# Mutating a minibinder against a cyanobacterial peptidase A2 domain-containing protein

The target was a peptidase A2 domain-containing protein from Cyanophyceae.

Target sequence: MGEVRVTVKLINATDEKLINRGLLNPNLLRVYETQALVDTGATHAVIPMNIVQLLGLKISGQQIAEFADSRQEVVGLTSSVIIQIEGLDTIQTALVTGSEVLIGQTVLEDLNLLVDCRGERLTLNSKTS

Starting binder sequence: DEIKERIEAKLLAILDILNDEIDFVKEAIENGDGEDLERNNEILAILIDLQFSIFKAFEALSQ

Predicted complex (target, then binder):
Amino acid sequence: MGEVRVTVKLINATDEKLINRGLLNPNLLRVYETQALVDTGATHAVIPMNIVQLLGLKISGQQIAEFADSRQEVVGLTSSVIIQIEGLDTIQTALVTGSEVLIGQTVLEDLNLLVDCRGERLTLNSKTS
Amino acid sequence: DEIKERIEAKLLAILDILNDEIDFVKEAIENGDGEDLERNNEILAILIDLQFSIFKAFEALSQ
Repeated sequence: MGEVRVTVKLINATDEKLINRGLLNPNLLRVYETQALVDTGATHAVIPMNIVQLLGLKISGQQIAEFADSRQEVVGLTSSVIIQIEGLDTIQTALVTGSEVLIGQTVLEDLNLLVDCRGERLTLNSKTS
Repeated sequence: DEIKERIEAKLLAILDILNDEIDFVKEAIENGDGEDLERNNEILAILIDLQFSIFKAFEALSQ
């Protein structure tokens, strides 16, 4: 079984708010589209620092992260970021670390998505009963 | 390599400074009475274009 990757759009929520108020030209909305790795072992989404800074997200909190080698680091948490997957939106905070965008359980649960490891894709959770 | 890492750190620092300036202009827009709205949007367009260019330089260096 291979890695599951999905196209995501990351959107600056405060830019969108100003656009909706007619105060910021819509073409100035800061958006970044990339392939994100889906990691069902991660609770939170992860966004690398260079992307956080491109989007103009604030680092408004801290969290202790434990890595696979048992090393602990204090990493930043972003301000609210809009994460869009296949037209579905969720507003999240994300850990600031690493070199690629990771999608974790909070995004999957909020968007009601399941990971299909054999198909290497995300699917809608069809359990509605 | 030391040179690559040094320059990468500098590019991130430049992005941080640029975001401070973008935030300053956004704050002026949000708190203003609309008098300089078009001019401030033009300034933001310049700053955001520069921000993207620095980001692309970082990506190219980090490969």

All structures and effects on binding were computed rather than measured.

## Leu37→Phe, Gln51→Glu, Phe55→Pro and Glu59→Asn

These mutations in the binder's second helix brought a large predicted loss against the starting design. Binder Phe55 had rested against target Tyr32, Asn50, Ile51 and Leu54, and binder Gln51 had hydrogen-bonded to the backbone of target Gln53 and Leu54. The mutant could not be placed reliably. Proline probably removed a broad packing surface and disturbed the helix, though its effect was not isolated.

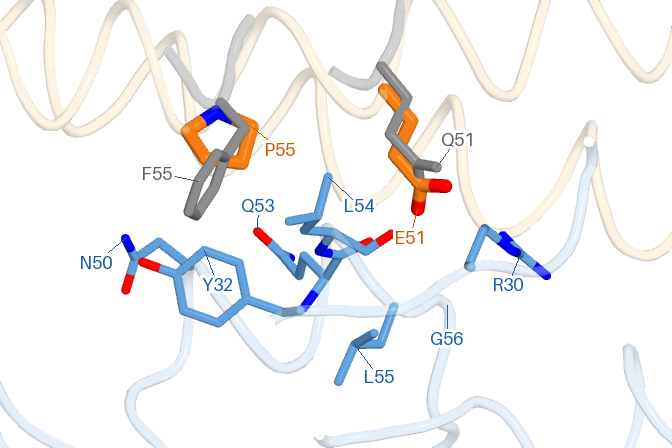
Gln51→Glu and Phe55→Pro are laid onto the earlier pose near target Tyr32, Asn50, Gln53 and Leu54, with old side chains gray, new ones orange and target residues blue. Each close-up shows one of several predicted models, with close polar atoms joined by dashes; the description keeps to bonds found in a majority of the models.

## Leu12→Ser, Leu37→Ile, Ile48→Val and Gln51→Leu

This mutant was predicted to bind far worse than the start, and its position on the target was uncertain. Leucine could not supply binder Gln51's side-chain hydrogen bonds, while valine shortened the side chain that had met target Arg30. Either may have contributed.

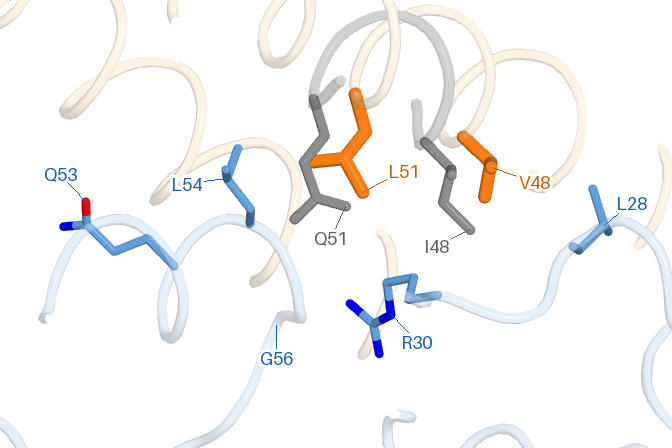
Gln51→Leu and Ile48→Val appear with target Leu28, Arg30, Gln53 and Leu54.

## Leu12→Ser

Alone, Leu12→Ser gave a predicted gain, and the mutant became the running best. In the binder's first helix, Leu12 had lain against target Met49 and Asn50, with a backbone hydrogen bond to target Gln53. Serine gave up the packing, kept that bond and added a side-chain bond to Gln53. Binder Asp16 also bonded to Gln53, and binder Phe52 gained contact with target Leu54, although binder Gln51 lost its bond to that leucine's backbone.

A small hydroxyl side chain apparently suited the target's glutamine amide. The preceding loss therefore probably involved the accompanying mutations.

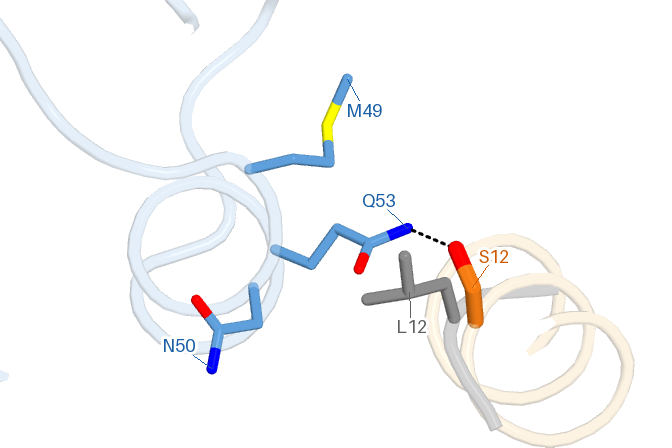
Leu12→Ser is shown beside target Met49, Asn50 and Gln53.

## Lys56→Asp

Predicted affinity fell sharply with Lys56→Asp, and no dependable binding arrangement emerged. Binder Lys56, in the second helix, had made no consistent target contact, so the contacts did not explain the loss. Charge reversal or aspartate's low helix propensity might have mattered.

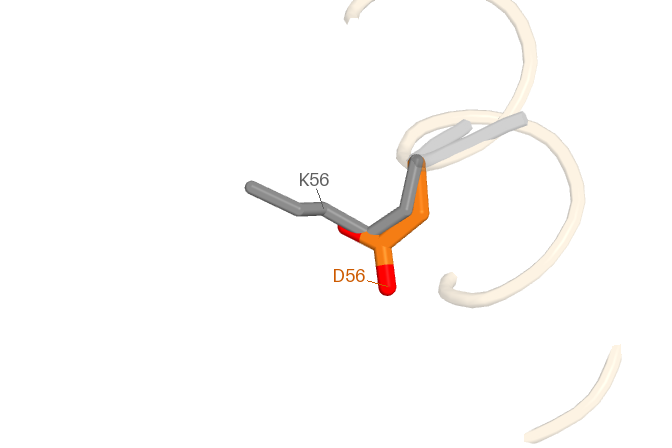
Lys56→Asp is laid onto the earlier pose, with no target residue near enough to draw.

## Asp23→Glu, Leu37→Met, Ala45→Val and Phe58→Gln

The combination greatly underperformed the running best in silico and could not be positioned with confidence. It altered binder Asp23's salt bridge to target Lys58, along with the packing of binder Leu37 on target Leu23 and binder Phe58 on target Asn50. Binder Ala45 had only grazed target Leu28. No single cause could be identified.

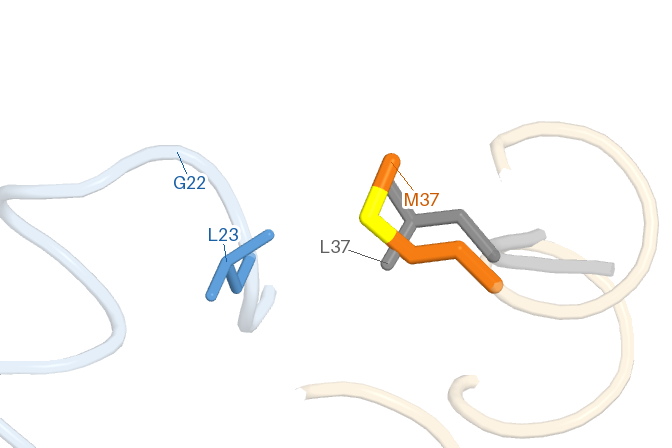
Leu37→Met appears with target Gly22 and Leu23.

## Asp23→Gln

Asp23→Gln was predicted to bind worse than the running best. On the binder's first helix, neutral glutamine still touched target Lys58 but could not keep the salt bridge, and binder Phe52 lost its contact with target Leu54. This suggested that a negative charge opposite the lysine was worth more than contact alone.

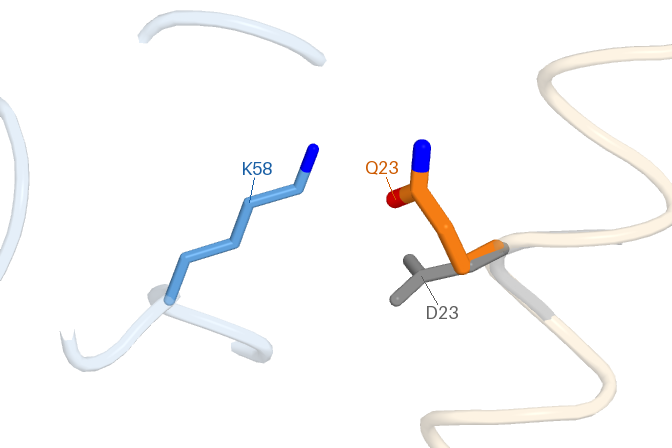
Asp23→Gln is shown opposite target Lys58.

## Asp16→Leu, Asn41→Arg, Ala45→Glu and Glu59→Thr

A large predicted loss followed these mutations, with no trustworthy model of the complex. Binder Asn41 had hydrogen-bonded to the backbone of target loop residues Leu23 and Asn25, a spacing that arginine may have been too long to match. Leucine also removed the carboxylate through which binder Asp16 had bonded to target Gln53.

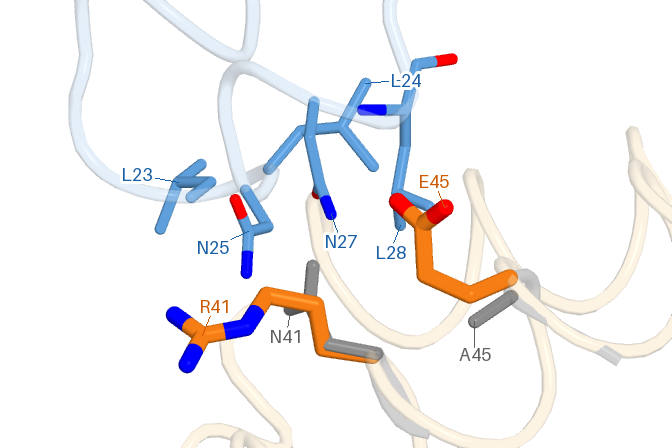
Asn41→Arg and Ala45→Glu are superimposed on the earlier pose near target Leu23, Asn25 and Leu28.

## Leu15→Val, Asp16→Pro, Asp23→Asn and Glu30→Tyr

Predicted affinity decreased steeply, and the mutant's placement was unresolved. It lacked the charges that had paired binder Asp23 with target Lys58 and binder Glu30 with target Arg21. Proline may also have distorted the first helix where it faced target Gln53.

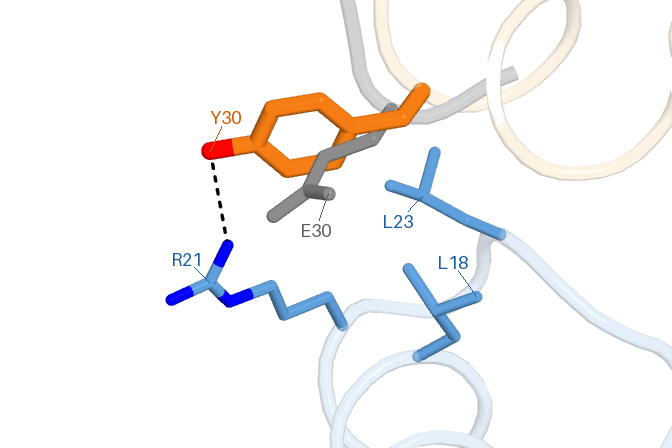
Glu30→Tyr appears with target Leu18, Arg21 and Leu23.

## Ser12→Asp, Asp23→Pro, Phe52→Met and Phe58→Pro

This mutant underperformed by a wide margin in silico, leaving no reliable contacts to inspect. It replaced binder Ser12's hydroxyl beside target Gln53 and put a proline into each helix. Because proline cannot donate a helical backbone hydrogen bond, damage to the fold was plausible.

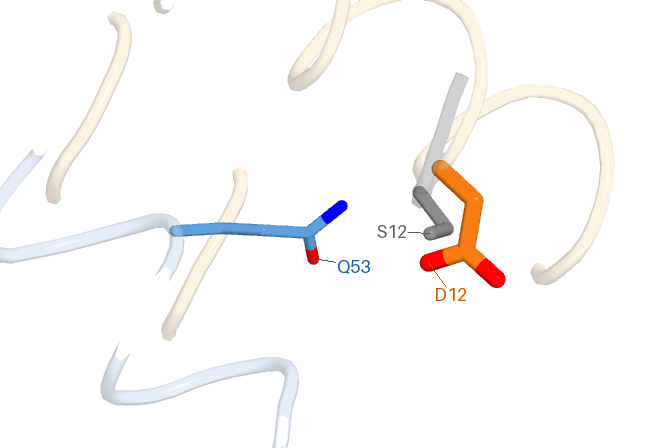
Ser12→Asp is overlaid on the earlier pose beside target Gln53.

## Ile22→Met, Asp23→Ser, Ile29→Leu and Phe55→His

Together these produced a large predicted loss. Binder His55 touched target Asn50, Gln53 and Leu54 but lacked phenylalanine's contacts with Tyr32 and Ile51. Binder Ser23 scarcely reached target Lys58, and binder Leu29 only brushed target Leu23, where isoleucine had packed. Binder Ser12 and Asn19 also lost hydrogen bonds. The damage seemed spread across both helices.

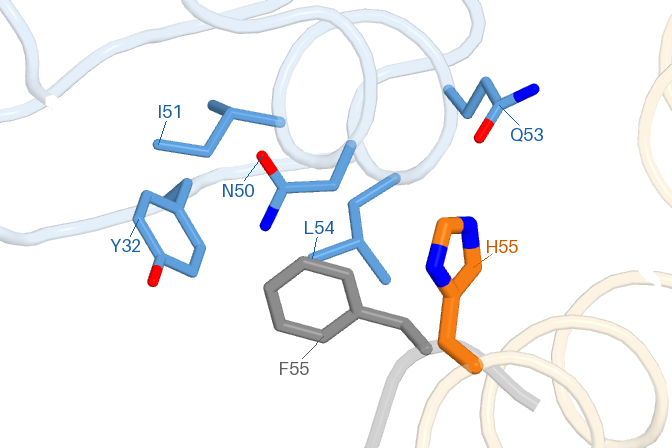
Phe55→His is shown among target Tyr32, Asn50, Ile51, Gln53 and Leu54.

## Asp16→Glu, Asp23→Asn, Phe55→Gln and Glu59→Val

The mutant was predicted to bind far worse and had no well-defined position on the target. It gave up binder Asp23's charge, Phe55's aromatic ring and the Glu59 carboxylate that had bonded to target Tyr32. Glutamine was probably a poor match for the largely nonpolar patch under the ring, though the effects could not be separated.

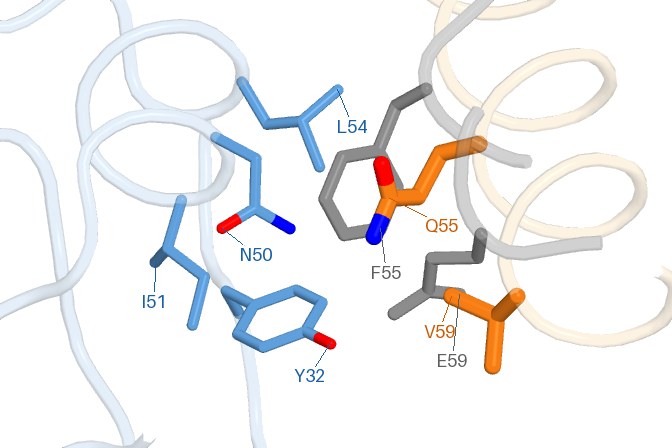
Phe55→Gln and Glu59→Val appear with target Tyr32, Asn50, Ile51 and Leu54.

## Ile22→Met

On its own, Ile22→Met decreased predicted affinity. Both side chains at this first-helix position only skimmed target Arg30. Binder Ile48 gained contact with target Leu28, but binder Lys26 lost its hydrogen bond to target Thr14 and binder Phe52 no longer lay against target Leu54. The cost appeared to be indirect.

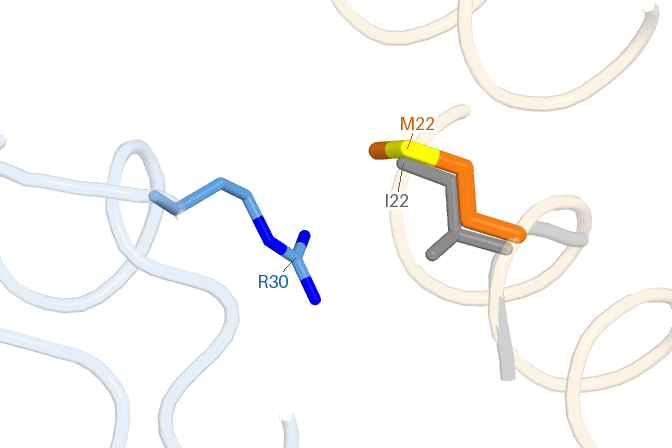
Ile22→Met is shown near target Arg30.

## Asn40→Tyr, Phe52→Arg, Ile54→Thr and Phe58→Tyr

This mutant outperformed the Leu12→Ser design in silico and became the running best. Binder Arg52 exchanged phenylalanine's packing against target Leu54 for hydrogen bonds to the backbone of target Asn27 and Leu29. Binder Tyr58 kept the contact with target Asn50, and binder Ile48 gained one with target Leu28. Binder positions 40 and 54 made no lasting contact before or after.

Arginine's long reach and hydrogen-bond donors suit exposed backbone carbonyls, making it a plausible contributor, but the gain belonged to the set.

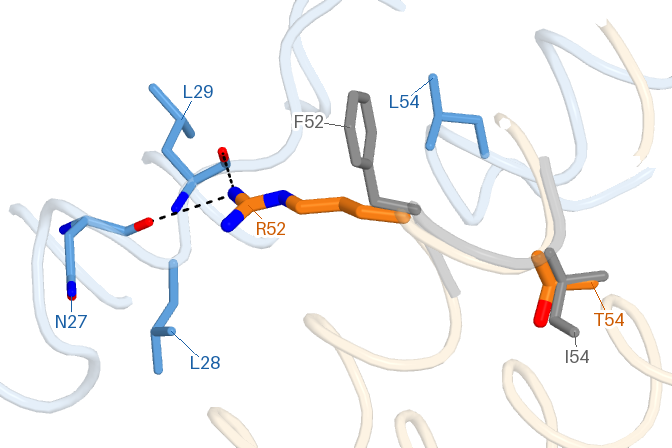
Phe52→Arg and Ile54→Thr appear with target Asn27, Leu28, Leu29 and Leu54.

## Glu8→Gln, Leu15→Met, Phe24→Lys and Lys26→Tyr

Predicted affinity increased, and all four mutations joined the running best. Binder Lys26 had bonded to target Thr14, paired with Asp15 and touched Leu18, but sat near the like charge of target Arg30. Tyrosine hydrogen-bonded to target Asp15 and Arg30 and packed against both, as well as Leu18 and Leu24. A neutral ring with a hydroxyl plausibly fitted this mixed surface better, though it was not tested alone.

Binder Met15 kept leucine's contact with target Gln53 and also reached Leu54, while binder positions 8 and 24 remained without steady partners. The gain came despite binder Asn19 losing its bond to target Arg30, and binder Glu30 losing its packing on target Leu18 and salt bridge to Arg21.

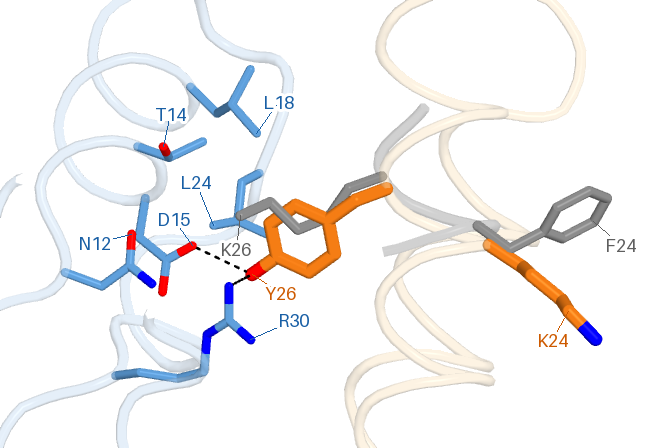
Lys26→Tyr and Phe24→Lys are shown with target Thr14, Asp15, Leu18, Leu24 and Arg30.

## Ser12→Phe, Met15→Leu, Asp20→Met and Asn41→Gln

Against the new running best, this set gave a large predicted loss. Binder Phe12 packed against target Met49, Asn50 and Gln53, but the hydrogen bonds from binder positions 12 and 16 to Gln53 disappeared. Binder Leu15 no longer reached target Leu54, whereas binder Gln41 preserved the bonds to the target loop. Contacts gained elsewhere apparently did not offset the thinner network around target Gln53.

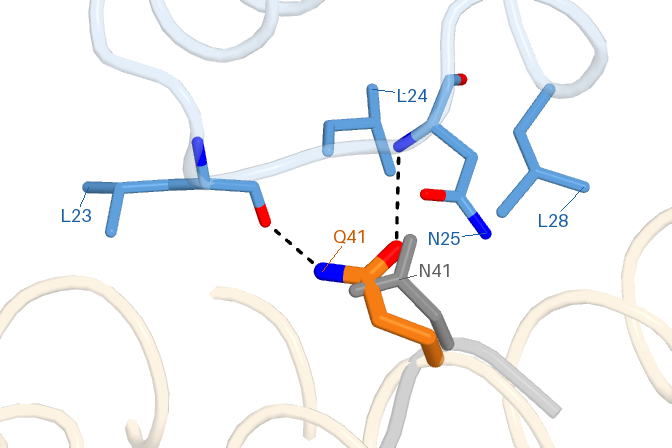
Asn41→Gln appears beside target Leu23, Leu24, Asn25 and Leu28.

## Ser12→Gln, Glu30→Met, Asn41→Val and Arg52→Val

This combination was predicted to bind far worse than the running best. The valines at binder positions 41 and 52 lost the hydrogen bonds to the backbone of target Leu23, Asn25, Asn27 and Leu29, and binder Ile29 and Leu37 stopped packing against target Leu23. Binder Gln12 kept the backbone bond to target Gln53 but not the side-chain bond. Binder Met30's packing against target Leu18 seemed poor compensation.

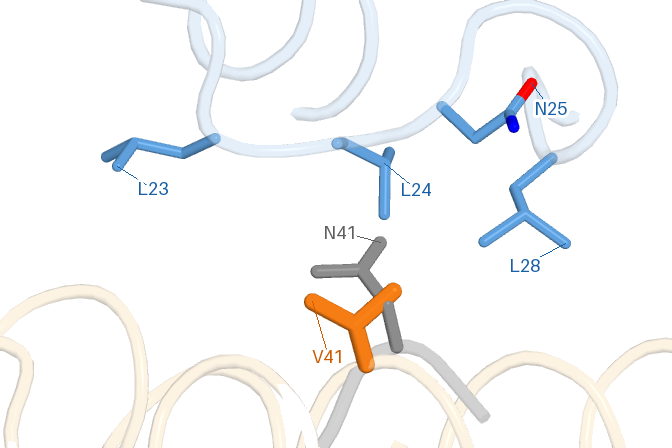
Asn41→Val is shown with target Leu23, Leu24, Asn25 and Leu28.

## The resulting design and what the predictions favored

The best design carried Glu8→Gln, Leu12→Ser, Leu15→Met, Phe24→Lys, Lys26→Tyr, Asn40→Tyr, Phe52→Arg, Ile54→Thr and Phe58→Tyr. It was predicted to bind far better than the start, with a confidently modelled interface.

Final binder sequence: DEIKERIQAKLSAIMDILNDEIDKVYEAIENGDGEDLERYNEILAILIDLQRSTFKAYEALSQ

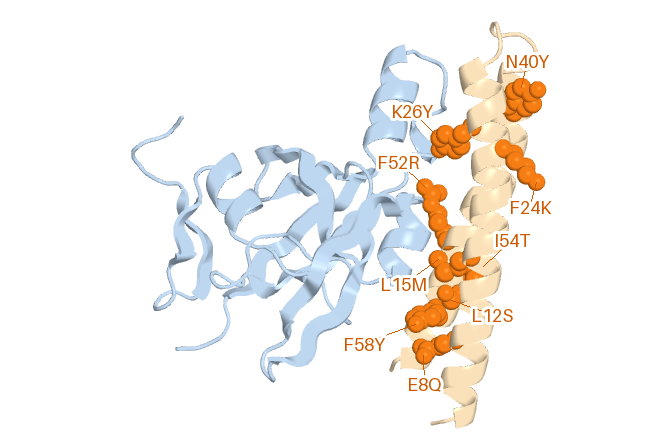
The final complex shows the target in pale blue and the binder in pale orange, with side chains that differ from the start as orange spheres.

On the binder's first helix, the predictions favored small polar side chains around target Gln53, supplied by Ser12, Asp16 and Asn19, with Met15 packing alongside. They also favored binder Asp23 opposite target Lys58, and a hydrogen-bonding aromatic at binder position 26 between target Asp15 and Arg30. Of these, only Ser12 and Asp23 were supported by single mutations.

On the second helix, they favored donors to the target backbone, namely binder Asn41 and Arg52. Nonpolar packing completed the interface: binder Ile29 and Leu37 against target Leu23, binder Ile48 against target Arg30, and binder Phe55 across target Tyr32, Asn50, Ile51 and Leu54. Binder Tyr58 and Glu59 both met target Asn50, by packing and hydrogen bonding respectively.

The predictions disfavored Asp23→Gln, Ile22→Met and Lys56→Asp individually, so even binder positions with little target contact were not free to vary. On the weaker evidence of combined mutations, they also argued against helical prolines, polar replacements for binder Phe55, and trading the hydrogen bonds at binder positions 12, 41 and 52 for nonpolar side chains.